Sequence changes in a nanobody directed at 6-phosphogluconolactonase

The target is 6-phosphogluconolactonase from Bacteroidaceae: MRLEVFPSSIEASRELILRLVEIIKEEPGKVFNIAVSGGNTPALMFDLWANEYMDITPWNRMHIYWVDERCVPPADSDSNYGMMRNLLLGLAPIPYENVFRIRGEAKPLKEAVRYSELVKKQVPFKQGWPEFDIILLGAGDDGHTSSIFPGQEDLLTSNDIYVLSTHPRNGQKRIAMTGYPILNARHVIFLITGKSKADVVEEICNSGDTGPAAYIAHHAQNVELFMDKGAALYIDDLNKKDLN

The starting nanobody, numbered sequentially along the chain, is: QVQLVESGGGLVQAGGSLRLSCAASGFTVSNREMAWFRRAPGKEREFVAAISKGDGTTYYADSVKGRFTISRDHAKNTVSLQMNSLRPEDTAVYYCAAVGFNPDEPDDEDMYPYWGQGTRVTVSA

None of these binders has been made or assayed, so every structure and effect on binding is a prediction.

The first design combines G100Y and M111Y in CDR3, and predicted binding is greatly reduced. In the parent sequence, the backbone of G100 hydrogen bonds to target D47, while M111 only grazes target N40 and L44. With both tyrosines, the binder cannot be placed reliably. A ring may not fit where the backbone approaches D47, but either change could be responsible.

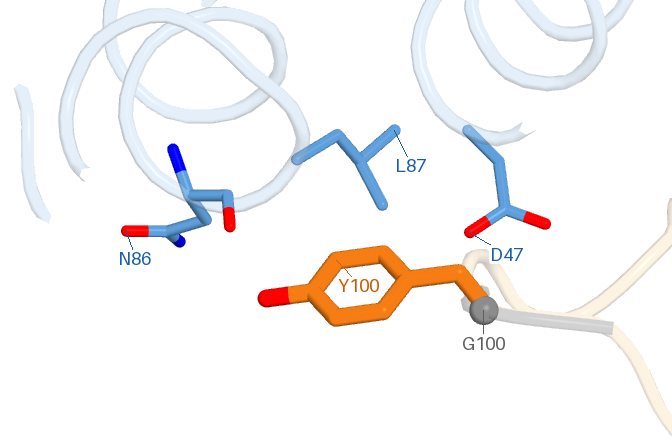
G100Y is laid onto the parent pose near target D47, N86 and L87, with the old side chain gray, the new one orange and target residues blue. These views use one predicted model apiece and draw its polar contacts as dashes; some don't hold up in repeat predictions, and the text doesn't count them.

M111Q alone is predicted to impair binding severely. Although the methionine makes only marginal contact with target N40 and L44, a polar amide of similar length leaves the binding mode uncertain. This suggests that the hydrophobic side chain has another role, perhaps in supporting CDR3.

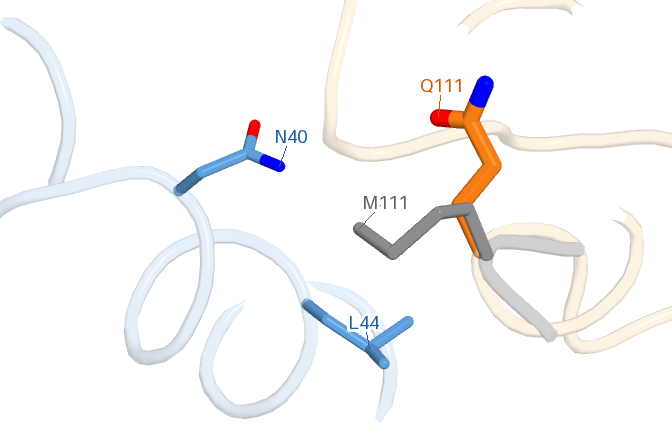
M111Q is laid onto the parent pose beside target N40 and L44.

G100K is expected to reduce affinity sharply. Lysine could in principle pair with target D47, the partner of the glycine backbone, yet no dependable complex emerges. As with tyrosine, the side chain may obstruct that close approach or disfavor a backbone conformation that glycine allows.

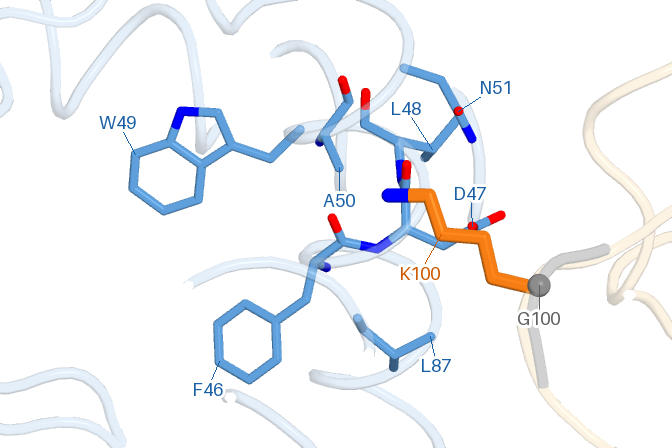
G100K is superimposed on the parent pose, with target F46 through N51 and L87.

With Y114R, also in CDR3, predicted binding is much reduced. The tyrosine lies against target N51 and E52 and hydrogen bonds to both, whereas the arginine variant has no well-defined position on the target. A charge complementary to E52 apparently cannot replace a flat ring bearing a hydroxyl.

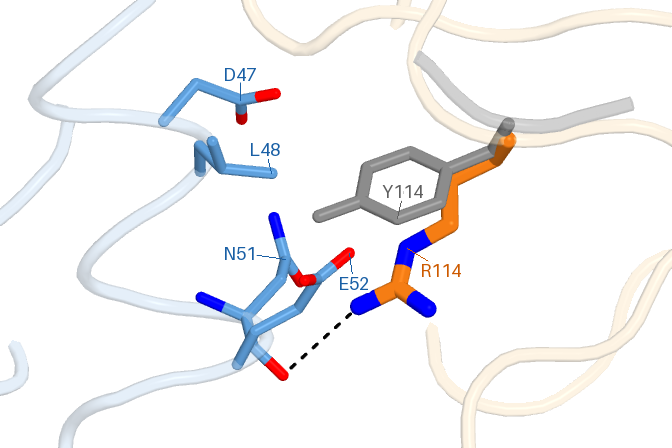
Y114R is shown with target D47, L48, N51 and E52.

Together, Y112M and P113R are predicted to weaken binding greatly. Binder Y112 only brushes target I10, but P113 sits against a hydrophobic patch formed by target I10, L44 and L48. The variant's placement is too uncertain to assign contacts. Exchanging a compact, rigid ring for a long, charged chain plausibly suits this patch poorly, although Y112M may contribute.

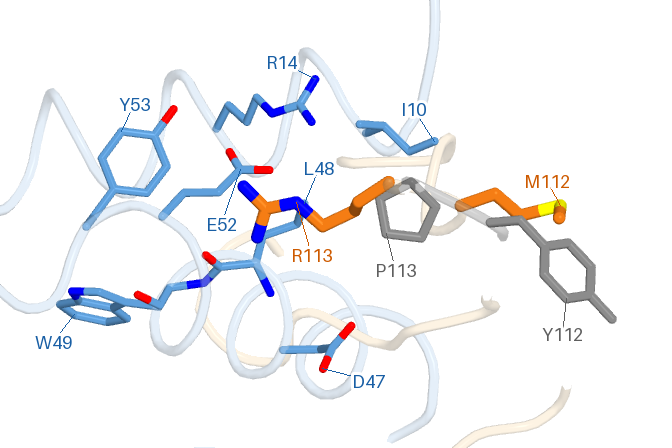
P113R and Y112M are laid onto the parent pose near target residues including I10, R14 and L48.

The next design pairs V29H in CDR1 with F101I in CDR3, and predicted binding is greatly improved. V29 has no persistent target contact, whereas H29 hydrogen bonds to the backbone of target N86 and rests against L87 and L91, using a ring that offers both polar nitrogens and a packing surface. I101 keeps the phenylalanine's hydrophobic contacts with target A43, L44 and L87.

Elsewhere, binder T28 now meets target A50 and hydrogen bonds to N51 through backbone and side chain. Binder D110 loses its backbone hydrogen bond to target S9, and P113 loses contact with target L44. The engagement of CDR1 may explain the gain, but neither change is isolated. This design becomes the parent sequence.

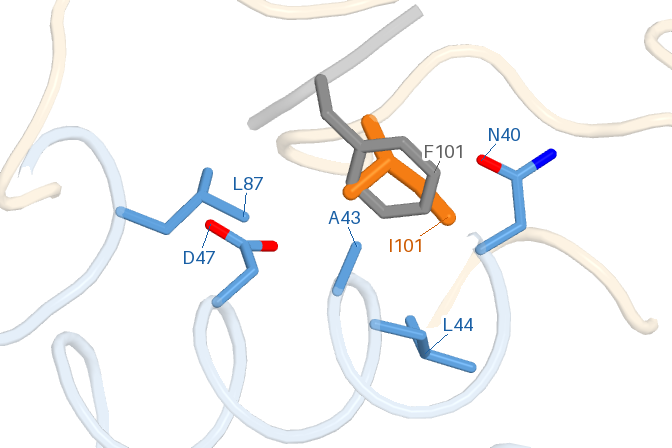
F101I is shown with target N40, A43, L44, D47 and L87.

The reversion H29V, combined with K53A in CDR2, is expected to hurt binding badly. The histidine's contacts with target N86, L87 and L91 disappear, as do those of binder T28 with target A50 and N51. Alanine also lacks the lysine's slight contact with target L87. Since I101 is retained, the pattern suggests that H29 helps seat CDR1, though K53A may share in the loss.

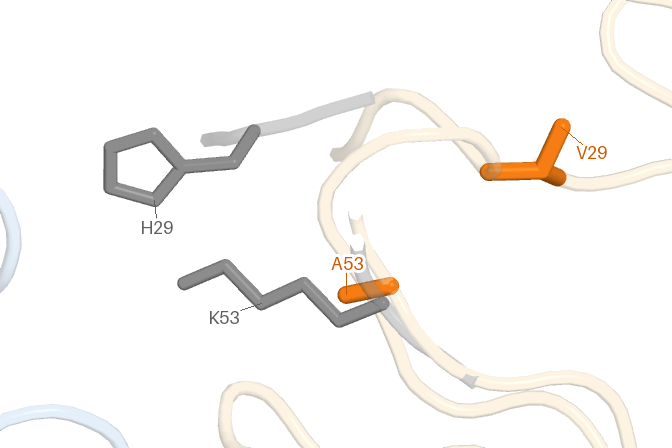
H29V and K53A are shown with the parent binder laid onto the new pose.

K53S by itself is predicted to weaken binding. Lysine just reaches target L87, and the shorter serine makes no lasting contact. This peripheral touch may therefore have some value, which would also fit the preceding alanine variant.

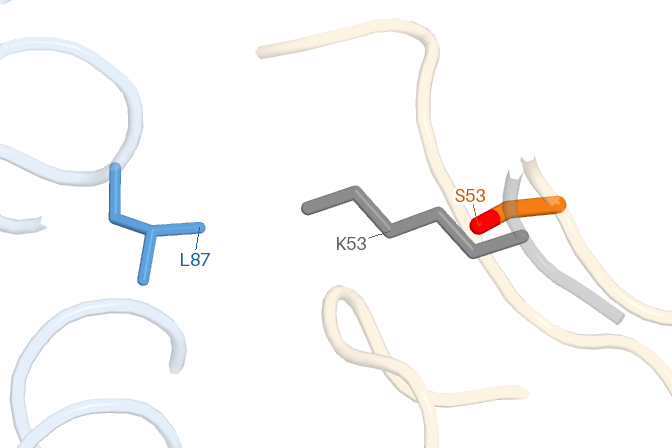
K53S is shown beside target L87.

At the neighboring position, G54I is expected to reduce affinity. Neither residue contacts the target consistently, so the contacts offer no explanation. A bulky, branched side chain may strain the CDR2 turn.

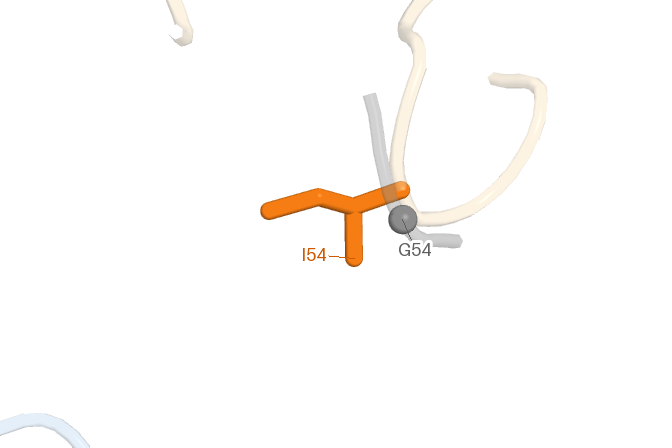
G54I is shown with no target residue close enough to draw.

E33S in CDR1 is predicted to improve binding. Neither glutamate nor serine holds a contact with the target, so the effect is presumably indirect. Removing a negative charge may ease the approach to a surface carrying D47 and E52, or a smaller residue may let the loops settle. The change joins V29H and F101I in the parent sequence.

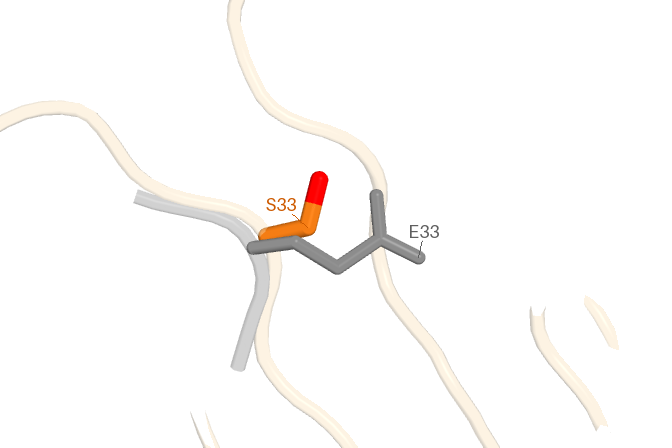
E33S is shown with no target residue in drawing range.

When D110E and P113A are introduced together, predicted binding is reduced. Binder position 110 remains peripheral, skimming target P7, S8 and I10 in place of S8, S9 and I10. A113 retains contact with target I10 and gains a backbone hydrogen bond to R14, but loses the proline's packing against L48. Binder Y114 gains a hydrogen bond to target N51, while binder D104 loses one to target N40. The new bonds seem not to repay the losses, though the cost cannot be assigned to either change.

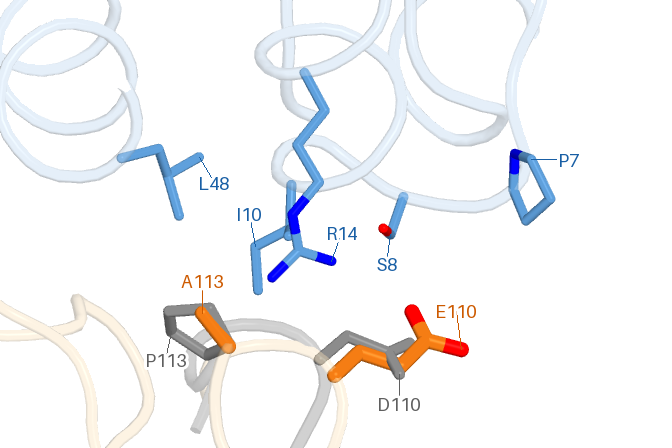
P113A and D110E are shown with target P7, S8, I10, R14 and L48.

N102S with Y114R is predicted to impair binding strongly. Binder position 102 only grazes target N40 before and after. R114 forms a salt bridge with target E52 but gives up the tyrosine's packing against N51 and E52. Given the earlier result for Y114R alone, the missing ring is the likelier cause.

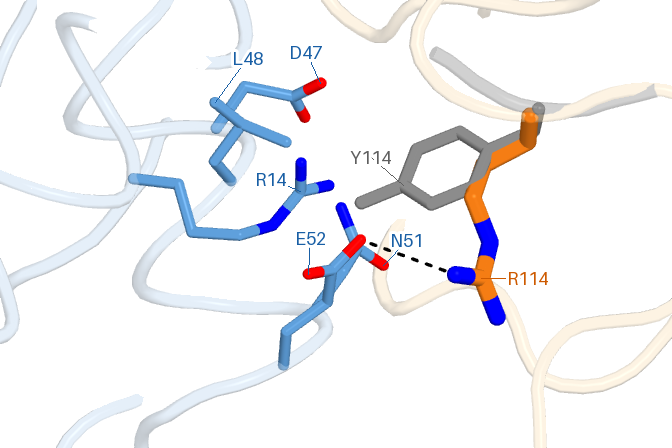
Y114R is shown among target R14, D47, L48, N51 and E52.

P113Q is expected to reduce affinity greatly. Proline rests on target I10 and L48, whereas glutamine leaves the binder without a trustworthy placement. Like the designs containing arginine or alanine here, this points to a need for proline's nonpolar ring, its restraint of the backbone, or both.

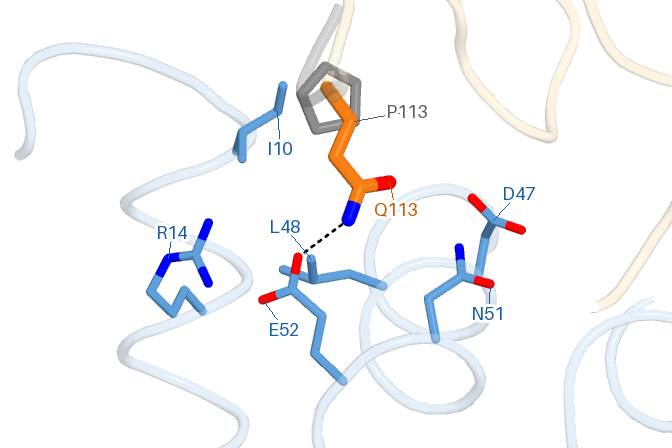
P113Q is shown with target I10, R14, D47, L48, N51 and E52.

Y114S is predicted to weaken binding by a wide margin. Serine keeps a hydroxyl but has little reach, and both the packing against target N51 and E52 and the hydrogen bond to E52 vanish. A new salt bridge from binder R32 to target D47 and packing of binder D110 against target S8 evidently do not compensate.

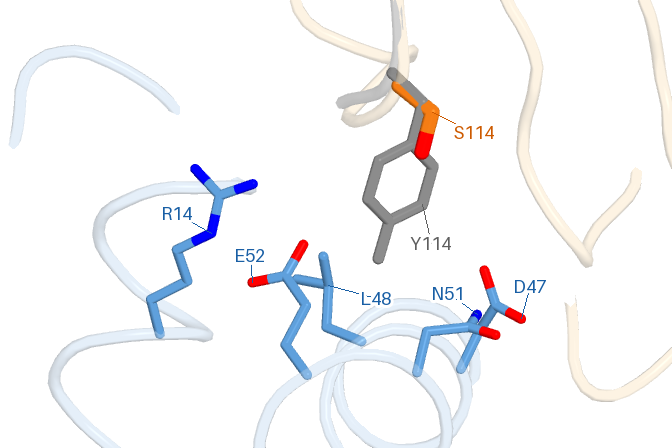
Y114S is shown near target R14, D47, L48, N51 and E52.

With M111G, predicted binding is sharply reduced. Methionine and glycine both merely brush target I10, so direct contacts do not account for the result. Together with M111Q, it suggests that methionine helps hold CDR3 in shape.

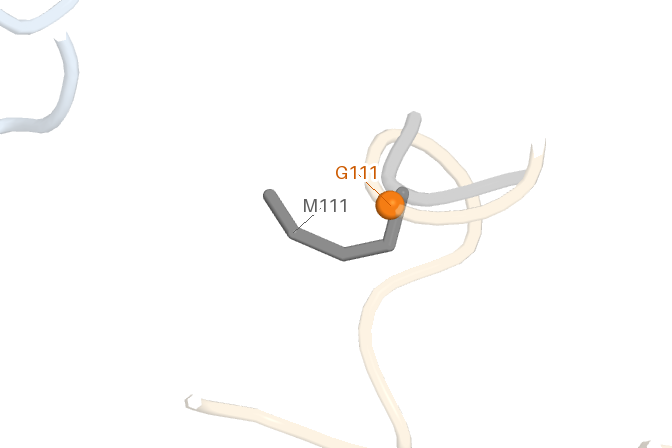
M111G is shown without target residues, none being close enough to draw.

The best design overall carries V29H, E33S and F101I, and its predicted binding is greatly improved over the start: QVQLVESGGGLVQAGGSLRLSCAASGFTHSNRSMAWFRRAPGKEREFVAAISKGDGTTYYADSVKGRFTISRDHAKNTVSLQMNSLRPEDTAVYYCAAVGINPDEPDDEDMYPYWGQGTRVTVSA

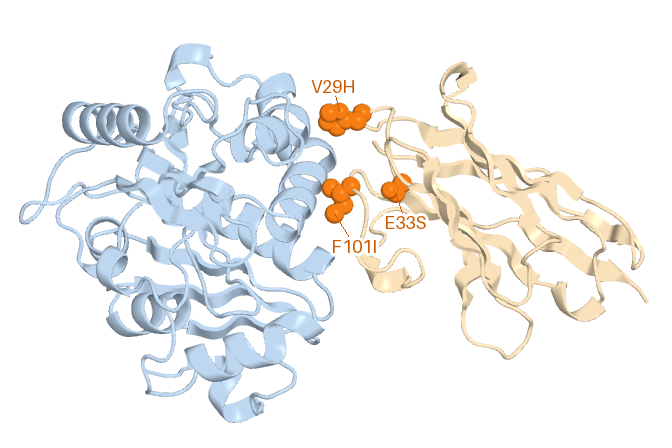
The final complex has the target in pale blue, the binder in pale orange and the side chains that differ from the start as orange spheres.

In this confidently modelled complex, the nanobody engages a largely helical surface. For its hydrophobic part, the predictions favor nonpolar binder residues, with I101 against target A43 and L44 and the rigid P113 against target I10 and L48. For its polar part, they favor hydrogen bonds supported by packing. The backbone of binder G100 bonds to target D47, and binder D104 to target N40. Target N51 is met by binder V2, T28 and Y114, with T28 also lying against target A50 and Y114 packing on and bonding to target E52.

The predictions also favor a small, neutral serine at binder position 33 and, alongside I101, histidine at 29, although the histidine's own contacts are not among the main ones in the final complex. They argue against large side chains at 100, against replacing P113, and against trading the Y114 ring for a positive charge or a short hydroxyl side chain. They likewise favor keeping binder K53, G54 and M111, whose replacement is expected to hurt even though they have little or no contact with the target.